# Fitting a nanobody around a tryptophan and its neighbors

A tryptophan sits in a loop at the end of a short strand, its broad ring offering both a surface for packing and a hydrogen-bond donor. It belongs to our target, a nitroreductase family deazaflavin-dependent oxidoreductase from Nocardioides sp., and the binder is a nanobody. All structures here are models, so every effect on binding is a prediction rather than a measurement.

Target: MGTDSVCYLTTTGRRSGRPHRIEIWFLERGDAVYLFSGGGERSDWVRNLQREPHVDLELPGRPSQRYSASVVKDADDGLRREMDVKYYATDPGEHITEWARDSTVVRLTPLA

Starting nanobody: EVQLVESGGGLVQAGGSLRLSCVASGISFRLKNIAWYRQPPGNERDWVATILKGGTSYADSVKGRFTVSRDNAKNTLYLQMNSLEPEDTATYYCWDQPRDIWGQGTLVTVSS

Predicted structure:
């Protein structure tokens, strides 16, 4: 898995107000970018973006851009399978991993 | 069950060096996205360094001074820290991003 398989998310620290940059797995669909958290809403980055949903995202080889982030309640099985295939190299017809099934999904949409 | 245990922290003079270890158990350490973070006193955790199959990446504040490496046979991720400065004082953690699992942390104190 090479360096072009990750992006960098910057959220606003919910206590400090300072930017916090993390390296994270991602999946693009159209203009939207999807991020998965195995820790769900306990994750610092998820809690940060729930407080301040305007985030910066740097996709591989592209400049950082502003996005609006939200937790997705009803992410479809196809999305979860695509993410599973990208990072765990599962066949599309296999049972998805526990990670892909159980992760909280965050959708980022670009700000105009 | 996945566990991450950091070690190697301590008190060191400015300009000195220290090597941190992160030992993983309960998973194959041919690992997707375990990275180093640090939490300065009174602040949130910040990304420090990542090692992936395709290469390494570093926060700007540590480039040229810190080196991340891994030993898959020992399920261990390392952080070699050189030319330490007082602003490097922090608790250092490793993080398994997909599963959102943190180690307990190891304290590094850099004195002037």
């Amino acid at each position: 898995m090479g360096t072009d398989s990750v992006c960098y998310l910057t959220t606003t620290g919910r206590r400090s107000g300072r930017p916090h940059r993390i390296e994270i797995w991602f999946l693009e669909r159209g203009d939207a970018v999807y991020l998965f958290s195995g820790g769900g809403e306990r994750s610092d980055w998820v809690r940060n973006l729930q407080r301040e949903p305007h985030v910066d995202l740097e996709l591989p080889g592209r400049p950082s851009q502003r996005y609006s982030a939200s937790v997705v309640k009803d992410a479809d099985d196809g999305l979860r399978r695509e993410m599973d295939v990208k990072y765990y190299a599962t066949d599309p017809g296999e049972h998805i991993t526990e990670w892909a099934r159980d992760s909280t999904v965050v959708r980022l949409t670009p700000l105009a | 069950e996945v566990q991450l245990v950091e070690s190697g922290g301590g008190l060191v003079q400015a300009g000195g060096s220290l090597r941190l270890s992160c030992v993983a158990s309960g998973i194959s350490f041919r690992l997707k996205n375990i990275a180093w973070y640090r939490q300065p006193p009174g602040n949130e955790r910040d990304w420090v360094a990542t090692i992936l199959k395709g290469g390494t990446s570093y926060a700007d504040s540590v480039k040229g001074r810190f080196t991340v490496s891994r030993d898959n046979a020992k399920n261990t991720l390392y952080l070699q820290m050189n030319s330490l400065e007082p602003e490097d004082t922090a608790t250092y953690y490793c993080w398994d991003q997909p599963r959102d699992i943190w180690g307990q942390g190891t304290l590094v104190t850099v004195s002037s």

Numbering runs sequentially along each chain, not by an antibody scheme. The tryptophan is target W25, and its strand carries I22, E23 and I24. Each variant is compared with the parent, the best design so far.

## The surface around W25 and V6

The first variant swaps N to M at position 33, I to V at position 34 and K to R at position 53. Together they are expected to help. In CDR1, asparagine touched only target W25, while the longer, nonpolar methionine also reaches V6 and E23. In CDR2, R53 forms a salt bridge with target D4 that lysine did not. V34 makes no steady contact. The credit can't be divided, and all three swaps enter the parent.

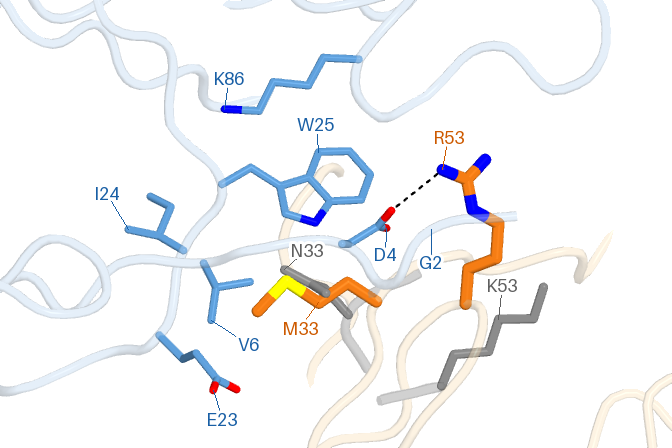
N to M at position 33 and K to R at position 53 near target D4, V6, E23 and W25, with old side chains gray, new ones orange and target residues blue. In every panel, a dashed line is a polar contact in that particular model; only those that persist from model to model count as bonds in the text.

Next come L to I at position 52 and G to S at position 54, a pair expected to hurt. Isoleucine meets target V6 as leucine did, and serine only grazes T3 and S5. Elsewhere, the binder's Y37 and Q97 lose hydrogen bonds to the target backbone, which may explain the setback. The parent stays.

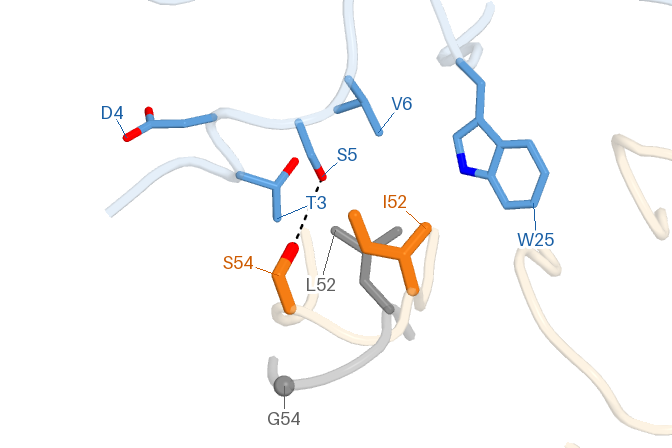
L to I at position 52 and G to S at position 54, with target T3, S5 and V6.

On its own, M to W at position 33 is expected to hurt badly, and it is dropped. The model can no longer place the nanobody with confidence. A rigid double ring is probably too bulky for the space methionine fills among target V6, E23 and W25.

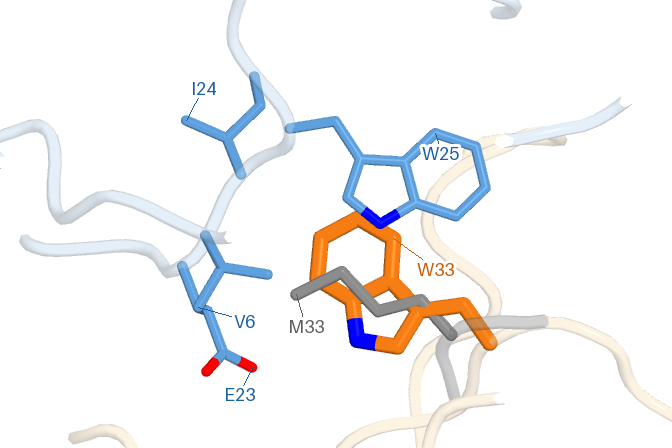
M to W at position 33, with target V6, E23, I24 and W25.

Combining L to R at position 31 with M to L at position 33 is expected to help a great deal. Position 31 had no steady partner, but arginine packs against target Y88 and hydrogen-bonds to its backbone, using both its long stem and its polar tip. L33 keeps methionine's contacts and adds target I24, while the binder's Y37 gains a hydrogen bond to target E23. Either swap could drive the gain, and both are carried forward.

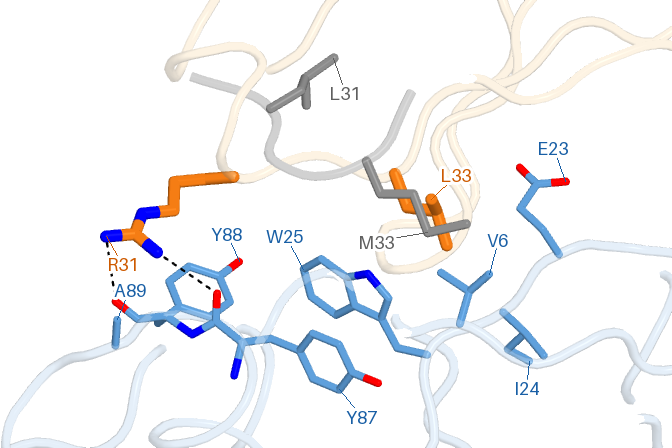
L to R at position 31 and M to L at position 33, with target V6, I24, W25 and Y88.

## The central strand and its flanks

The next variant makes R to L at position 31, L to Y at position 33 and P to E at position 98. It is expected to hurt severely and is discarded, with no reliable docking to inspect. In the parent, CDR3's P98 rests against target W25 and W99, and its backbone bonds to G38 and W99. A charged, flexible glutamate seems a poor substitute, though the other swaps may be just as costly.

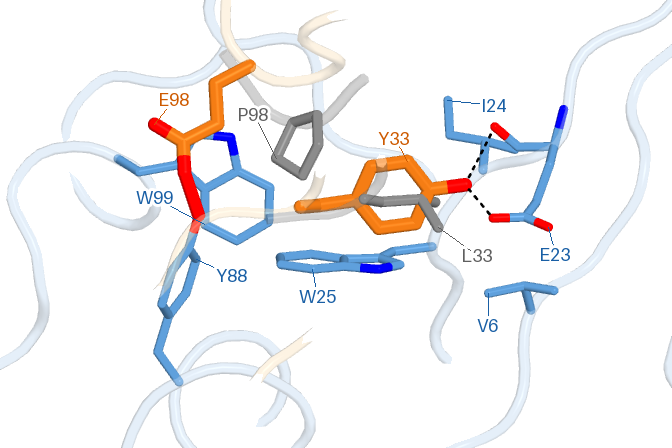
L to Y at position 33 and P to E at position 98, with target E23, W25, Y88 and W99.

With A to Y at position 35 and W to F at position 95, the expected harm is again large, and the parent stands. The binding mode becomes uncertain. A35 lies against target E23, where tyrosine may not fit, and phenylalanine may cover less of target I22 and W45 than tryptophan does.

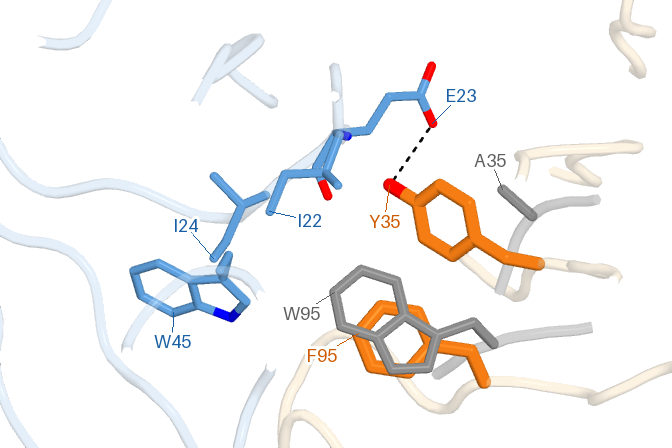
A to Y at position 35 and W to F at position 95, with target I22, E23 and W45.

Swapping T to A at position 50 and R to Y at position 53 is expected to hurt greatly, so neither stays. No dependable complex emerges. T50 only brushes target Y8 and E23 in this parent, whereas R53 lies against D4. Losing a positive charge beside that aspartate is one possible cause.

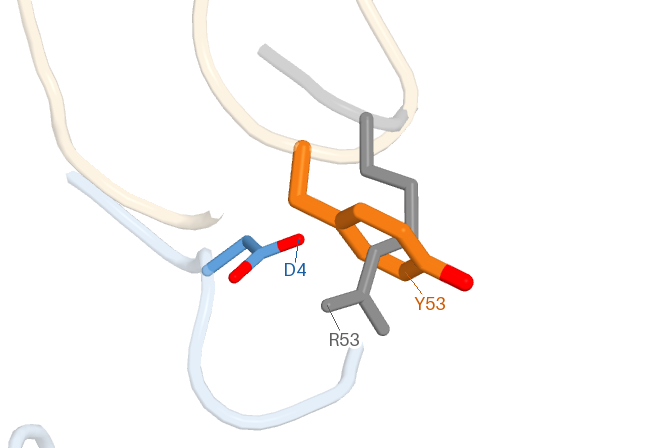
R to Y at position 53 beside target D4, with the variant overlaid on the parent's pose.

Another variant brings R to S at position 31, L to A at position 52 and P to N at position 98. These are expected to hurt considerably and are set aside. The model finds no convincing arrangement, perhaps because the swaps trim packing surface facing target Y88 and V6 while removing the proline ring beside W25.

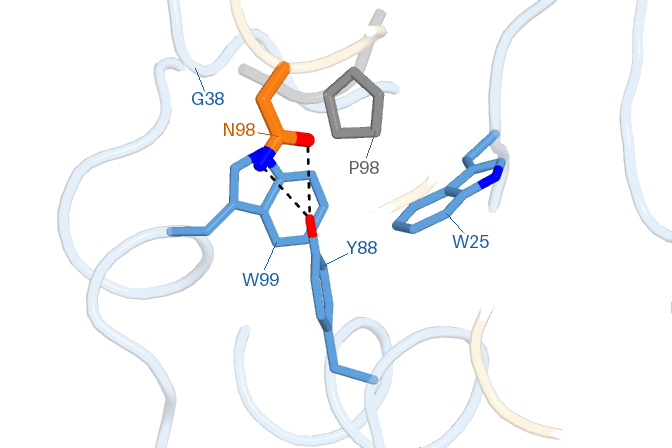
P to N at position 98, with target W25, G38, Y88 and W99.

R to L at position 31, L to F at position 33 and R to K at position 53 are together expected to hurt a lot. F33 touches the same target residues as leucine, but L31 lets go of target Y88, K53 hardly reaches D4, and the binder's Y37 loses target E23. Those losses suggest that keeping contacts at position 33 is not enough. The parent is retained.

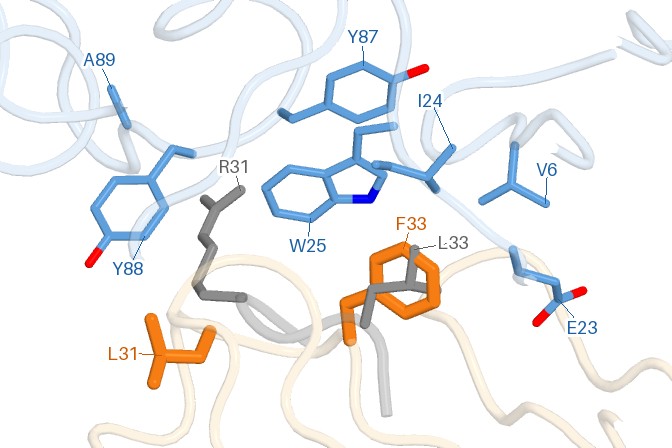
R to L at position 31 and L to F at position 33, with target V6, E23, W25 and Y88.

## Around V6 and E23

The lone swap V to L at position 34 is expected to hurt, and valine stays. Neither residue does more than skim the target. Yet the neighboring L33 loses target V6 and E23, and R31 trades its bond to target Y88's backbone for one to the side chain. The extra bulk probably nudges CDR1 out of position.

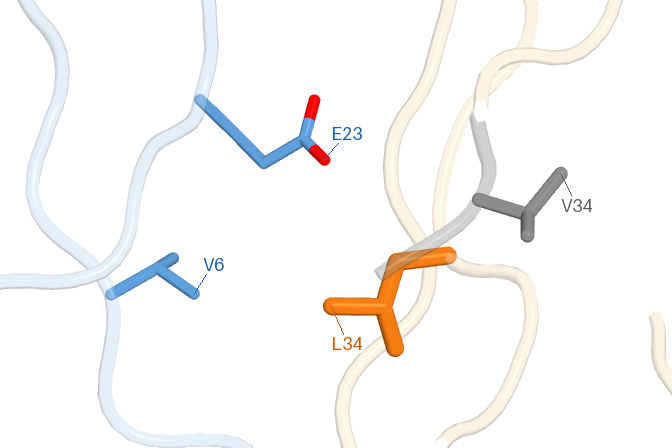
V to L at position 34, with target V6 and E23.

L to T at position 52, also made alone, is expected to help substantially and joins the parent. Both side chains pack against target V6. Farther off, the binder's E44 gains a salt bridge with target R18, while its R45 loses a backbone bond to target H20. A smaller residue may let the nanobody settle differently, but the contacts don't fully explain so large a gain.

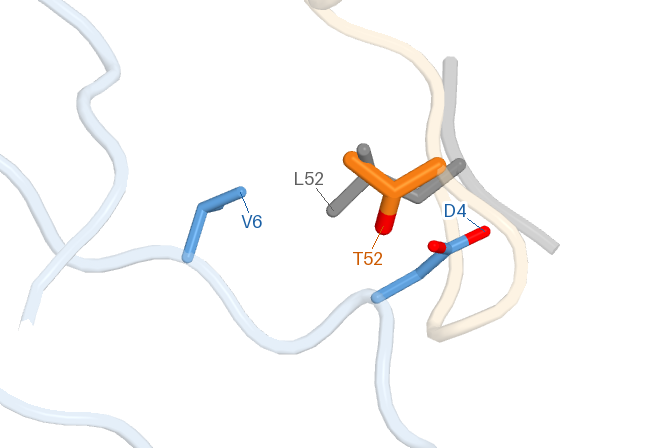
L to T at position 52, with target D4 and V6.

For L to M at position 33 with T to S at position 52, the expectation is heavy harm, and both are rejected. The pose is unresolved. Methionine was tolerated earlier, which casts suspicion on serine, lacking a methyl group to offer target V6, but this pair cannot settle the question.

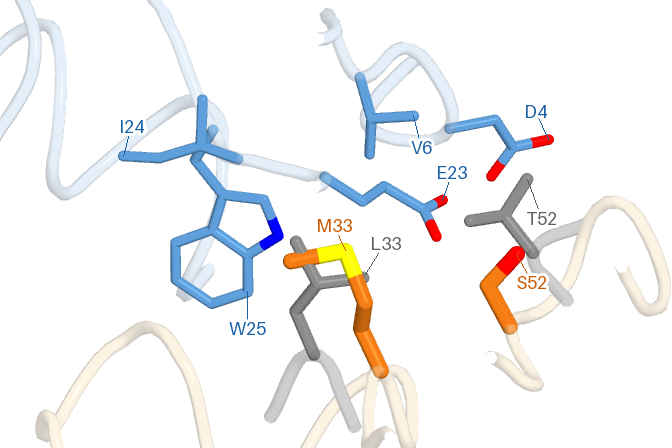
L to M at position 33 and T to S at position 52, with target V6, E23, I24 and W25.

## The Y88 edge and the CDR3 contacts

R to V at position 30 is expected to make little difference, so the parent is unchanged. Arginine's hydrogen bond to the backbone of target A89 disappears, and valine merely brushes Y87. That bond appears dispensable.

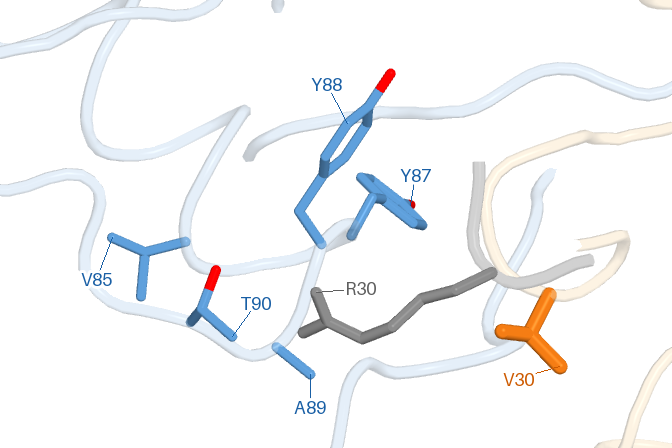
R to V at position 30, with target Y87, Y88 and A89.

The following variant carries R to S at position 31, Q to R at position 97 and D to S at position 100. It is expected to hurt sharply and goes no further, as its placement is unreliable. The parent's Q97 packs on target I24 and bonds to the backbone of W25 and F36, a fit the longer arginine may not reproduce. The serines also shorten side chains facing target Y88, G39 and S43.

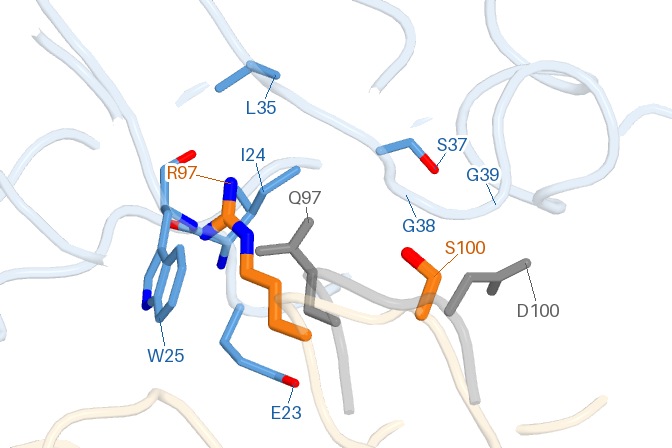
Q to R at position 97 and D to S at position 100 near target I24, W25 and G39, overlaid on the parent's pose.

By itself, R to I at position 99 is expected to hurt greatly, leaving no trustworthy pose, and arginine is kept. The binder's R99 both packs against and hydrogen-bonds to target Y88. Isoleucine has no polar tip and less reach, which plausibly accounts for the loss.

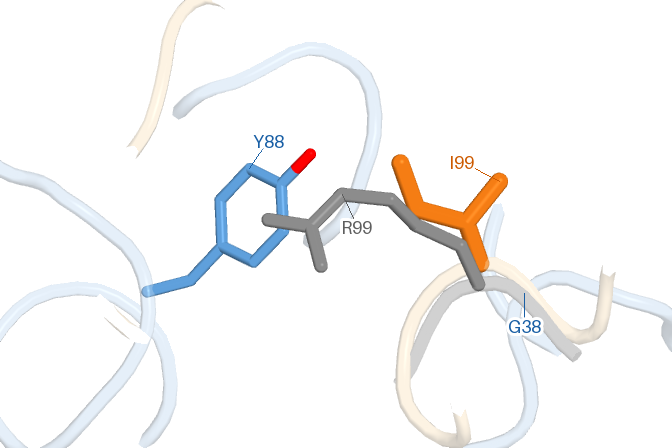
R to I at position 99, with target G38 and Y88.

T to H at position 50 and W to L at position 95 are expected to hurt badly as a pair, and are not adopted. Position 50 loses target Y8 and its hydrogen bond to E23, while position 95 loses I22 and W45. The nanobody shifts, pulling its R31 off target Y88 and bringing its E1 near the like-charged target E98. The original residues seem to hold the orientation.

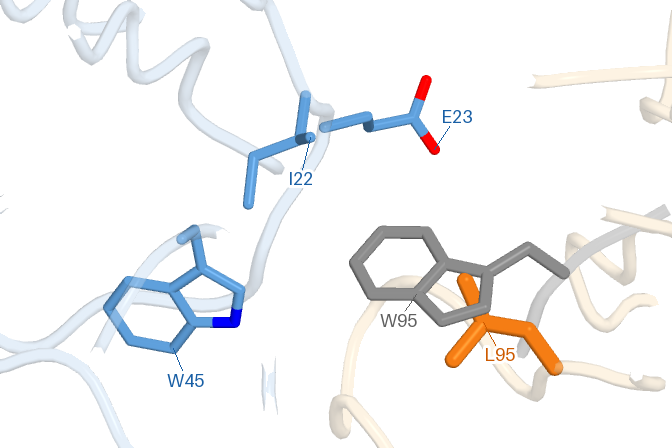
W to L at position 95, with target I22, E23 and W45.

Taken together, L to Y at position 33, Q to F at position 97 and P to S at position 98 are expected to hurt severely. The docking is too uncertain to read, and the parent holds. Two new rings may crowd the area around target W25, and phenylalanine cannot make glutamine's side-chain hydrogen bonds.

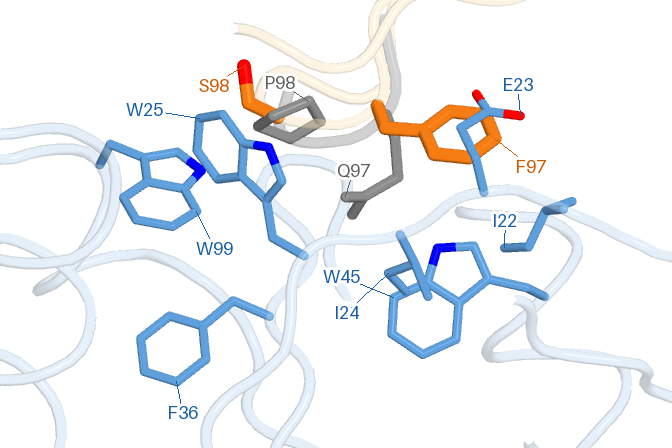
Q to F at position 97 and P to S at position 98 near target I24, W25, F36 and W99, overlaid on the parent's pose.

R to V at position 30, R to H at position 31 and P to L at position 98 are expected to do major harm and are left out. No credible pose appears. Since the first swap was about neutral alone, the likelier causes are a shorter reach toward target Y88 or the loss of proline's rigidity.

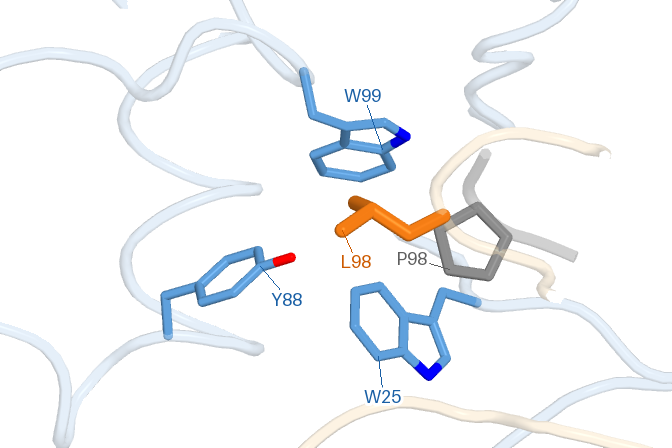
P to L at position 98, with target W25, Y88 and W99.

## The whole interface

The best design is the parent that took T at position 52, and it also differs from the start by R31, L33, V34 and R53. It is predicted to bind far better than the start, with a confidently modeled interface.

Final nanobody: EVQLVESGGGLVQAGGSLRLSCVASGISFRRKLVAWYRQPPGNERDWVATITRGGTSYADSVKGRFTVSRDNAKNTLYLQMNSLEPEDTATYYCWDQPRDIWGQGTLVTVSS

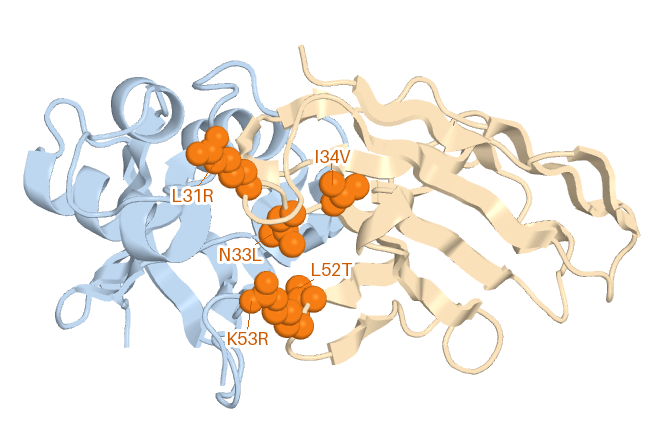
The final complex, with the target pale blue, the binder pale orange and the side chains that differ from the start as orange spheres.

The predictions favor a medium-sized nonpolar side chain at binder position 33, with leucine spanning target V6, E23, I24 and W25. They favor threonine at 52 against target V6, a compact valine at 34, and arginines at 31 and 99 to pack and hydrogen-bond at target Y88. Charges pair up at the margins, with binder R53 at target D4 and binder E44 and D46 at target R18.

Along the central strand, the models favor keeping the binder's Y37 and T50 as hydrogen-bond partners for target E23, a small A35, and a broad W95 over target I22 and W45. Binder Q97 and P98 supply backbone bonds and close packing around target W25, although they were only swapped alongside other residues.

The predictions argue against aromatic bulk at binder position 33, most directly tryptophan, and against leucine at 34 or isoleucine at 99. Position 30 appears to have room for change.